Q: The target is the lipocalin-like domain-containing protein of Simonsiella muelleri: MVKNFTLLTLFSVLLTACGTPSTSSSNTPKNTRLTESHFLGKWLITEGSTPACQEITTFLPNRTWIISSNKSRTAGIWSFNDKTQKLTMQFTSSNLQANCEGDKLDANDFNQIKGIDAVHAVRVTPQGLFVETLDANGKPNNDSYHLQKLP

The starting nanobody, numbered sequentially along its chain: QVQLVESGGGLVQAGGSLRLSCAASRRLSRNWEIAWFRQAPGKEREFVAKIRGSGGSTTYGDSVKGRFTISRDNAEYLVYLQMDSLKPEDTAVYYCAARYVPHPLAAYLKFSYWGQGTQVTVSS

The two are predicted to dock like this:
């Protein structure tokens, strides 16, 4: 991991953003450089979540992430590459229980996705993060969602 | 388990319009993806259009872009395929399919639930 290079880049971006951008008055930068620590914690998947039925993604320090809703728990591993700014996620296990809307994976469906790396582009938004799944050629495949940080 | 029933197929003249419906036996909300496929005799099944439950994101096959529109009802039991400017090459059996997609990365899932199909015939 090129933390020293990333720290230098972050320092340059911060100093340039702080020292130079009187120009930042024209637009808030959308491409804030992220680190792994930015992902840690609980996030609401805002698409389709309601106060009565929330879907929560949790990123843990041990590279584990969990989607939870009601009794449903589906888990996987994640990593973030500071140099490429890509988030990689993979499903590893599921309790195959229903979420608060009665939806559940069956074992055959889960076996089709288990162990597949999915790569994402991520951008900072005013409400949190915008996550966009990439195809094998690194281009957006029109599957995207917003994450809103939870306390 | 989900049951899907297509309706609205039939005979239509080239240049005409037709609207297909897919009725699901239960609500297919937030994390479901519903799609239309078609198959002409002797040809491989072709992707036509898909729609996600959350956010309404849609994707179209190249052969139908600009002519077909996929949509769904507010109760999330029905998915529609509006087919405009129909051509004889649109003649096929049209199938509705659904899959549970717990996260956008699950776009690798096969569609597990299929309707029995509805025939569309476009005459010249």
């Amino acid at each position: 991991m090129v933390k020293n290079f990333t720290l230098l880049t972050l320092f340059s971006v911060l100093l340039t953003a702080c020292g130079t951008p009187s120009t930042s008055s024209s637009n808030t930068p959308k491409n804030t450089r992220l680190t792994e620590s930015h992902f840690l914690g609980k996030w609401l998947i805002t698409e389709g979540s309601t106060p009565a039925c929330q879907e929560i993604t949790t990123f843990l320090p041990n590279r584990t992430w969990i989607i939870s809703s009601n009794k449903s728990r589906t888990a996987g591993i994640w990593s973030f590459n500071d140099k490429t700014q890509k988030l990689t996620m993979q499903f590893t296990s599921s309790n195959l229980q229903a979420n608060c809307e009665g939806d559940k994976l069956d074992a055959n469906d889960f076996n089709q996705i288990k162990g597949i790396d999915a790569v994402h582009a991520v951008r900072v938004t005013p409400q949190g993060l915008f996550v966009e799944t990439l195809d094998a050629n690194g281009k957006p495949n029109n599957d995207s969602y917003h994450l809103q940080k939870l306390p | 388990q989900v049951q899907l029933v297509e309706s609205g197929g039939g005979l239509v003249q080239a240049g005409g319009s037709l609207r297909l419906s897919c009725a699901a036996s239960r609500r297919l909300s937030r994390n479901w993806e519903i799609a239309w496929f078609r198959q002409a005799p002797g040809k491989e099944r072709e992707f036509v259009a898909k729609i996600r439950g959350s956010g309404g994101s849609t994707t179209y096959g190249d052969s139908v872009k600009g002519r077909f529109t996929i949509s769904r009802d507010n109760a999330e039991y029905l998915v529609y395929l509006q087919m405009d400017s129909l051509k004889p090459e649109d003649t096929a059996v049209y199938y509705c399919a659904a899959r549970y997609v717990p996260h956008p990365l699950a776009a690798y899932l096969k569609f597990s639930y299929w309707g029995q199909g509805t025939q569309v015939t476009v005459s010249s």

A: All structures and effects on binding here are computed, not measured.

Q: In the binder's CDR3, L105 packs against target M89, F91 and A118, while A106 grazes F91 and I113. Is the L105I, A106L variant a stronger binder?

A: No, it is predicted to bind about as well. I105 adds target W65 and H120, and L106 packs more fully, but binder R27 loses its salt bridge to target E101, perhaps cancelling any gain.

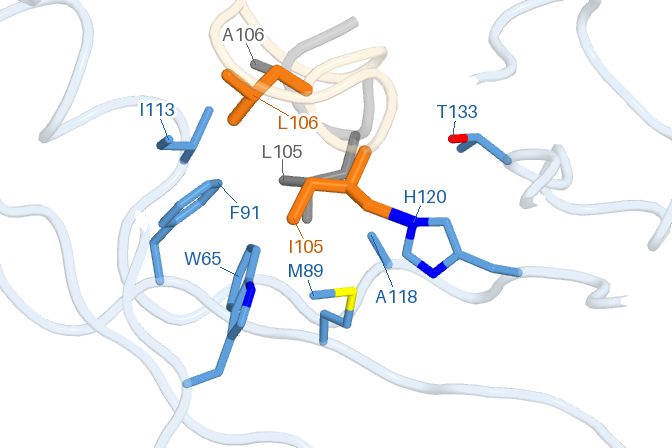
L105I and A106L near target M89, F91 and I113, with old side chains gray, new ones orange and target residues blue. Dashes in these pictures mark polar contacts in a single prediction; the description keeps to bonds found in a majority of the models.

Q: Binder P104 rests on target Y145. After P104F and L105Q, does the nanobody bind more or less avidly?

A: More avidly, the prediction says, so this becomes the template. The pose shifts, and F104 nestles among target I45, T57, W65, I67, M89, H120, V131 and Y145, its backbone hydrogen-bonding to H120 and Y145. Q105 lies against F91 and I113. Filling this largely hydrophobic pocket probably helps, though the replacements come together.

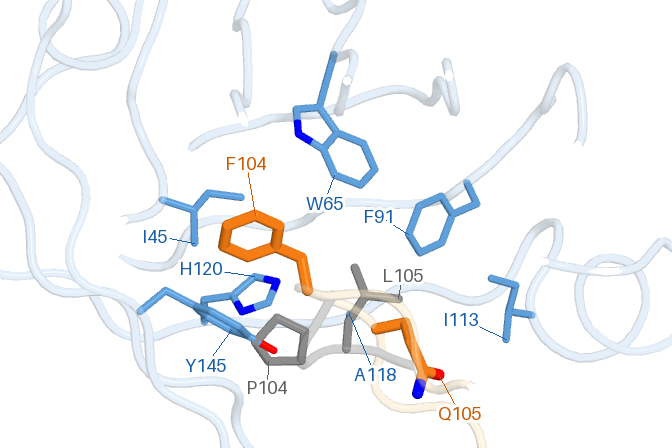
P104F and L105Q near target W65, F91, H120 and Y145.

Q: Binder R30, in CDR1, only brushes target E47, and F104 occupies that pocket. Is complex formation favoured or disfavoured by R30Q with F104W?

A: Disfavoured in the model. Q30 makes little contact, and W104 loses target I45, T57, I67 and V131 and the backbone hydrogen bonds. The bulkier ring may sit poorly here, or the lost charge may matter.

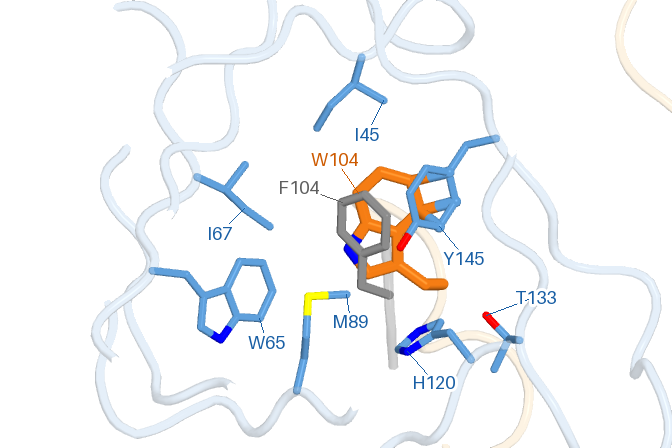
F104W near target W65, M89, H120 and Y145.

Q: Binder W32 packs and hydrogen-bonds with target D103, R52 pairs with D143, and P102 touches F91, L105 and I113. Is the W32F, R52Y, P102G variant a stronger binder?

A: No, it is predicted to be far weaker, with no reliable placement on the target. Removing a hydrogen-bond donor, a charge and a rigid proline together leaves the cause open.

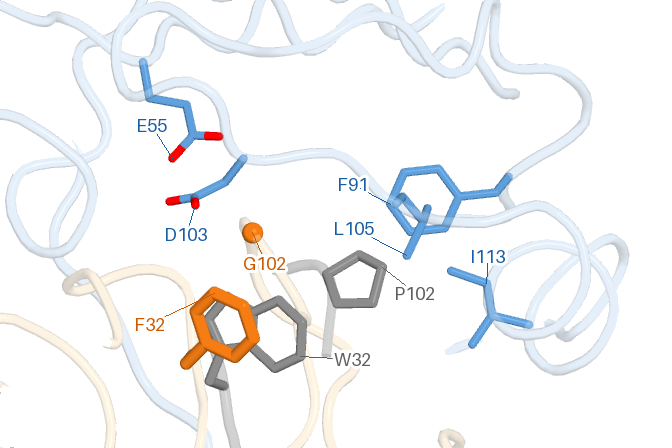
P102G and W32F near target F91, D103 and L105.

Q: Binder P102 lies on that hydrophobic patch, beside F104's pocket. After P102F and F104W, is binding more or less avid?

A: Apparently neither; computed binding looks unchanged. F102 trades target I113 for I67 and T74, while W104 keeps the pocket's side-chain contacts and adds L147. Tryptophan can evidently fit, given these neighbours.

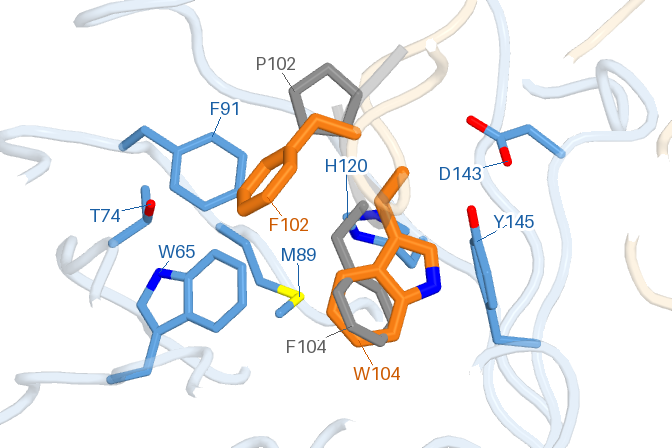
F104W and P102F near target W65, T74, F91 and Y145.

Q: Binder R27 pairs with target E101, L109 packs against D109, Q112 and I113, and Y113 skims D106. Do R27K, L109Y and Y113H favour or disfavour complex formation?

A: Neither, by prediction. K27 loses the salt bridge, Y109 keeps target Q112 and I113, and H113 stays peripheral. These positions seem tolerant.

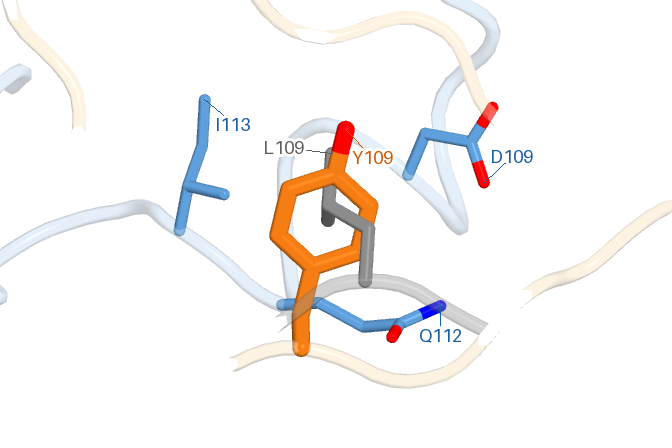
L109Y near target D109, Q112 and I113.

Q: Binder R52 salt-bridges to target D143, and F104 fills the pocket. Is the R52S, F104I variant a stronger binder?

A: No, it is expected to be much weaker, and no dependable pose emerges. Isoleucine may underfill the pocket, but the missing arginine could also contribute.

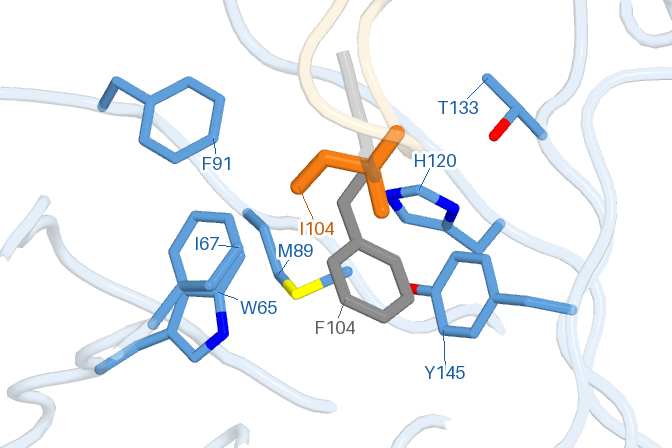
F104I near target W65, M89, H120 and Y145.

Q: Binder P102 touches target F91, L105 and I113; H103 touches I45 and Y145 and hydrogen-bonds to E55; L109 meets D109, Q112 and I113. After P102L, H103P and L109V, is binding more or less avid?

A: More avid in the model, making this the template. L102 keeps the same partners, P103 adds target I67 while giving up the hydrogen bond, and V109 retains only I113. The contacts hardly explain the gain; proline might brace the loop beside F104.

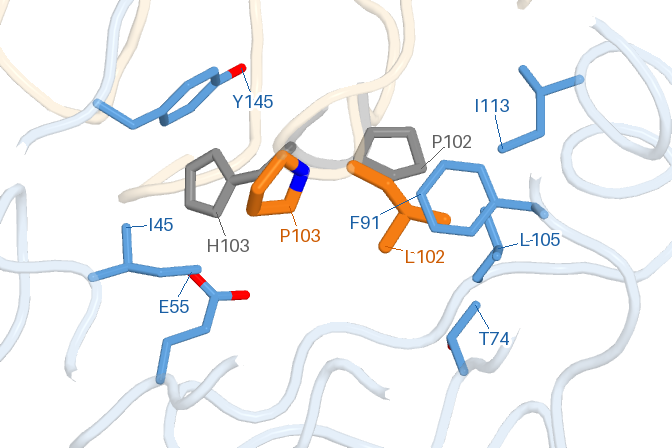
H103P and P102L near target I45, E55, F91 and L105.

Q: Binder N31 hydrogen-bonds to target E55, while Y108 and F111 have no lasting contact. Is complex formation favoured or disfavoured by N31R, Y108E and F111Y?

A: Neither, as computed. R31 forms a salt bridge with target E55, perhaps merely exchanging one polar link for another. E108 and Y111 contribute little contact.

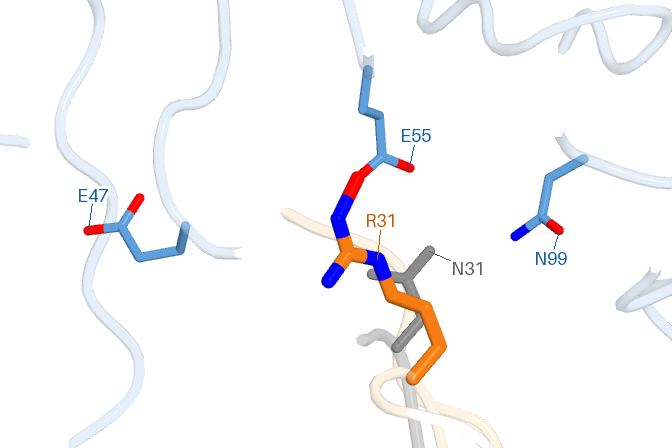
N31R near target E47, E55 and N99.

Q: Binder W32 engages target D103, R52 pairs with D143, and Y108 is free. Is the W32Y, R52S, Y108E variant a stronger binder?

A: No, predicted binding is similar. Y32 preserves the packing and hydrogen bond, S52 loses the salt bridge, and E108 grazes target Q112. R52 looks dispensable here, which casts suspicion on F104I in the earlier pairing.

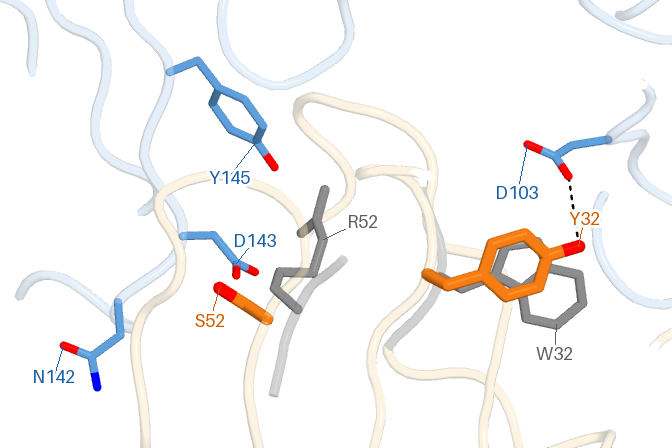
W32Y and R52S near target D103 and D143.

Q: Binder L102 packs against target F91, L105 and I113, and Y113 brushes D106. After L102I and Y113F, is binding more or less avid?

A: Neither, the model suggests. I102 swaps target I113 for I67 and T74, and F113 makes no stable contact. Either branched side chain seems to suit this patch.

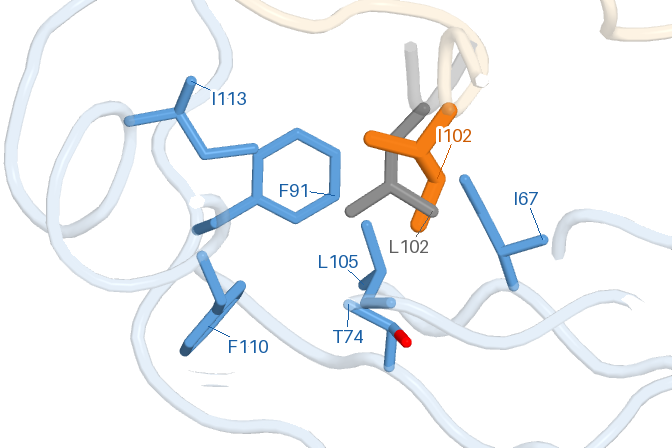
L102I near target I67, T74, F91 and L105.

Q: Next to binder L102 on that patch, P103 contacts target I45, E55, I67 and Y145. Do L102W and P103G favour or disfavour complex formation?

A: They are predicted to disfavour it strongly. W102 leaves target F91 and I113, G103 offers just a backbone hydrogen bond to Y145, and F104 loses I45, T57 and I67. Extra bulk beside a flexible glycine may unseat the loop.

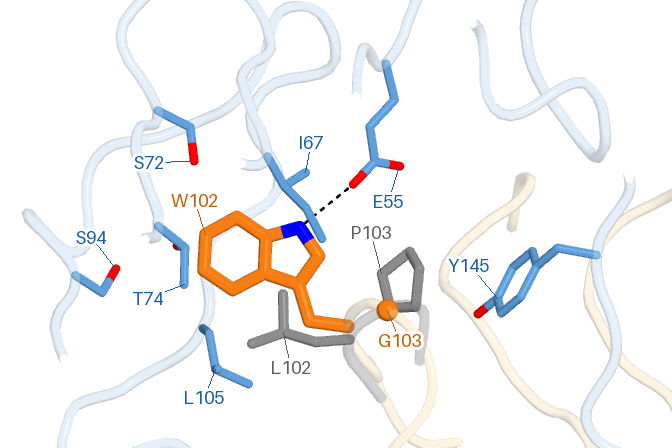
L102W and P103G near target E55, T74, L105 and Y145.

Q: In this template, binder R30 salt-bridges to target E55 and E101 and hydrogen-bonds to G48, S49 and C53. F104 fills the pocket, and Q105 touches F91 and I113. Is the R30S, F104I, Q105L variant a stronger binder?

A: No, its predicted binding is far weaker. The pose moves, S30 loses the polar network, and I104 packs against only target M89, H120 and Y145. L105 gains A118, but the losses at the other positions probably dominate.

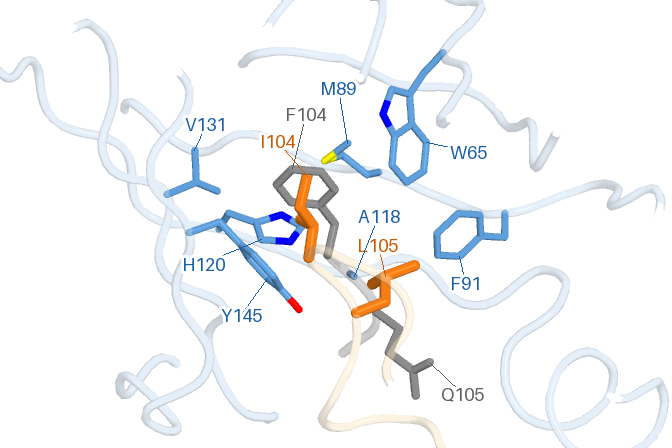
F104I and Q105L near target M89, F91, H120 and Y145.

Q: Binder Y108 has no steady partner, and Y113 skims target D106. After Y108R and Y113K, is binding more or less avid?

A: More avid, by prediction, and this becomes the template. R108 forms a salt bridge with target D143, while K113 has no persistent contact. The bridge is a plausible cause, though both add positive charge near an acidic surface.

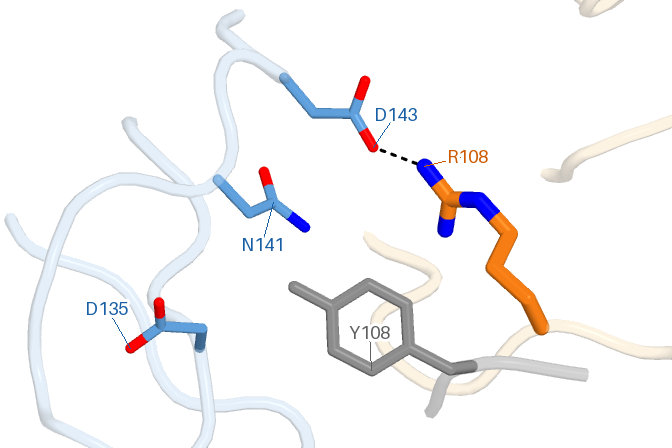
Y108R near target D135, N141 and D143.

Q: Binder R30 holds target G48, S49, C53 and E101, N31 hydrogen-bonds to E55, and A107 touches I116. Is complex formation favoured or disfavoured by R30S, N31R and A107P?

A: Disfavoured, according to the model. R31 pairs with target E55 and P107 meets T133, but S30 barely reaches the target and R108 loses its salt bridge. Those lost polar links may explain the decline.

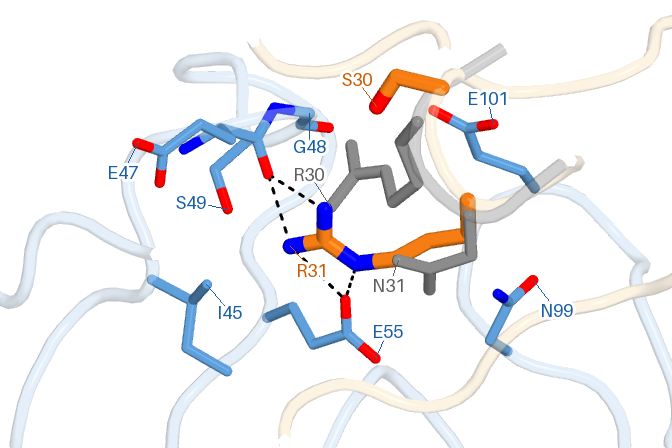
R30S and N31R near target E47, G48, E55 and E101.

Q: Which design comes out best overall?

A: The template carrying P102L, H103P, P104F, L105Q, Y108R, L109V and Y113K. It is predicted to bind far better than the start, with moderate confidence in its interface: QVQLVESGGGLVQAGGSLRLSCAASRRLSRNWEIAWFRQAPGKEREFVAKIRGSGGSTTYGDSVKGRFTISRDNAEYLVYLQMDSLKPEDTAVYYCAARYVLPFQAARVKFSKWGQGTQVTVSS

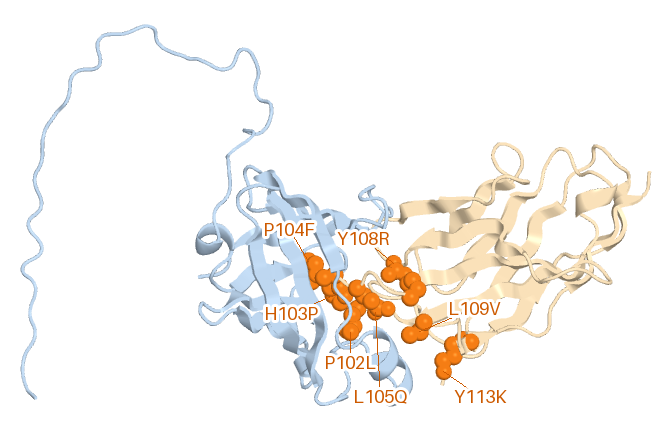
The final complex, with the target pale blue, the binder pale orange and changed side chains as orange spheres.

Q: What does this target want from a binder?

A: The predictions favour a hydrophobic CDR3 tip flanked by positive charges. Binder position 104 wants an aromatic ring, preferably phenylalanine, in the pocket lined by target W65, M89, H120 and Y145. Proline suits binder 103, and leucine or isoleucine suits 102, against target F91 and L105.

Around that core, they favour binder R30 beside target E101 and the G48 loop, R108 facing D143, and an aromatic hydrogen-bond donor at 32 against D103. Binder positions 27, 109 and 113 appear more forgiving.

Avoid isoleucine at binder 104, glycine at 102 or 103, tryptophan at 102, and removing R30. Each appears only in variants predicted to be weaker, though always alongside other replacements.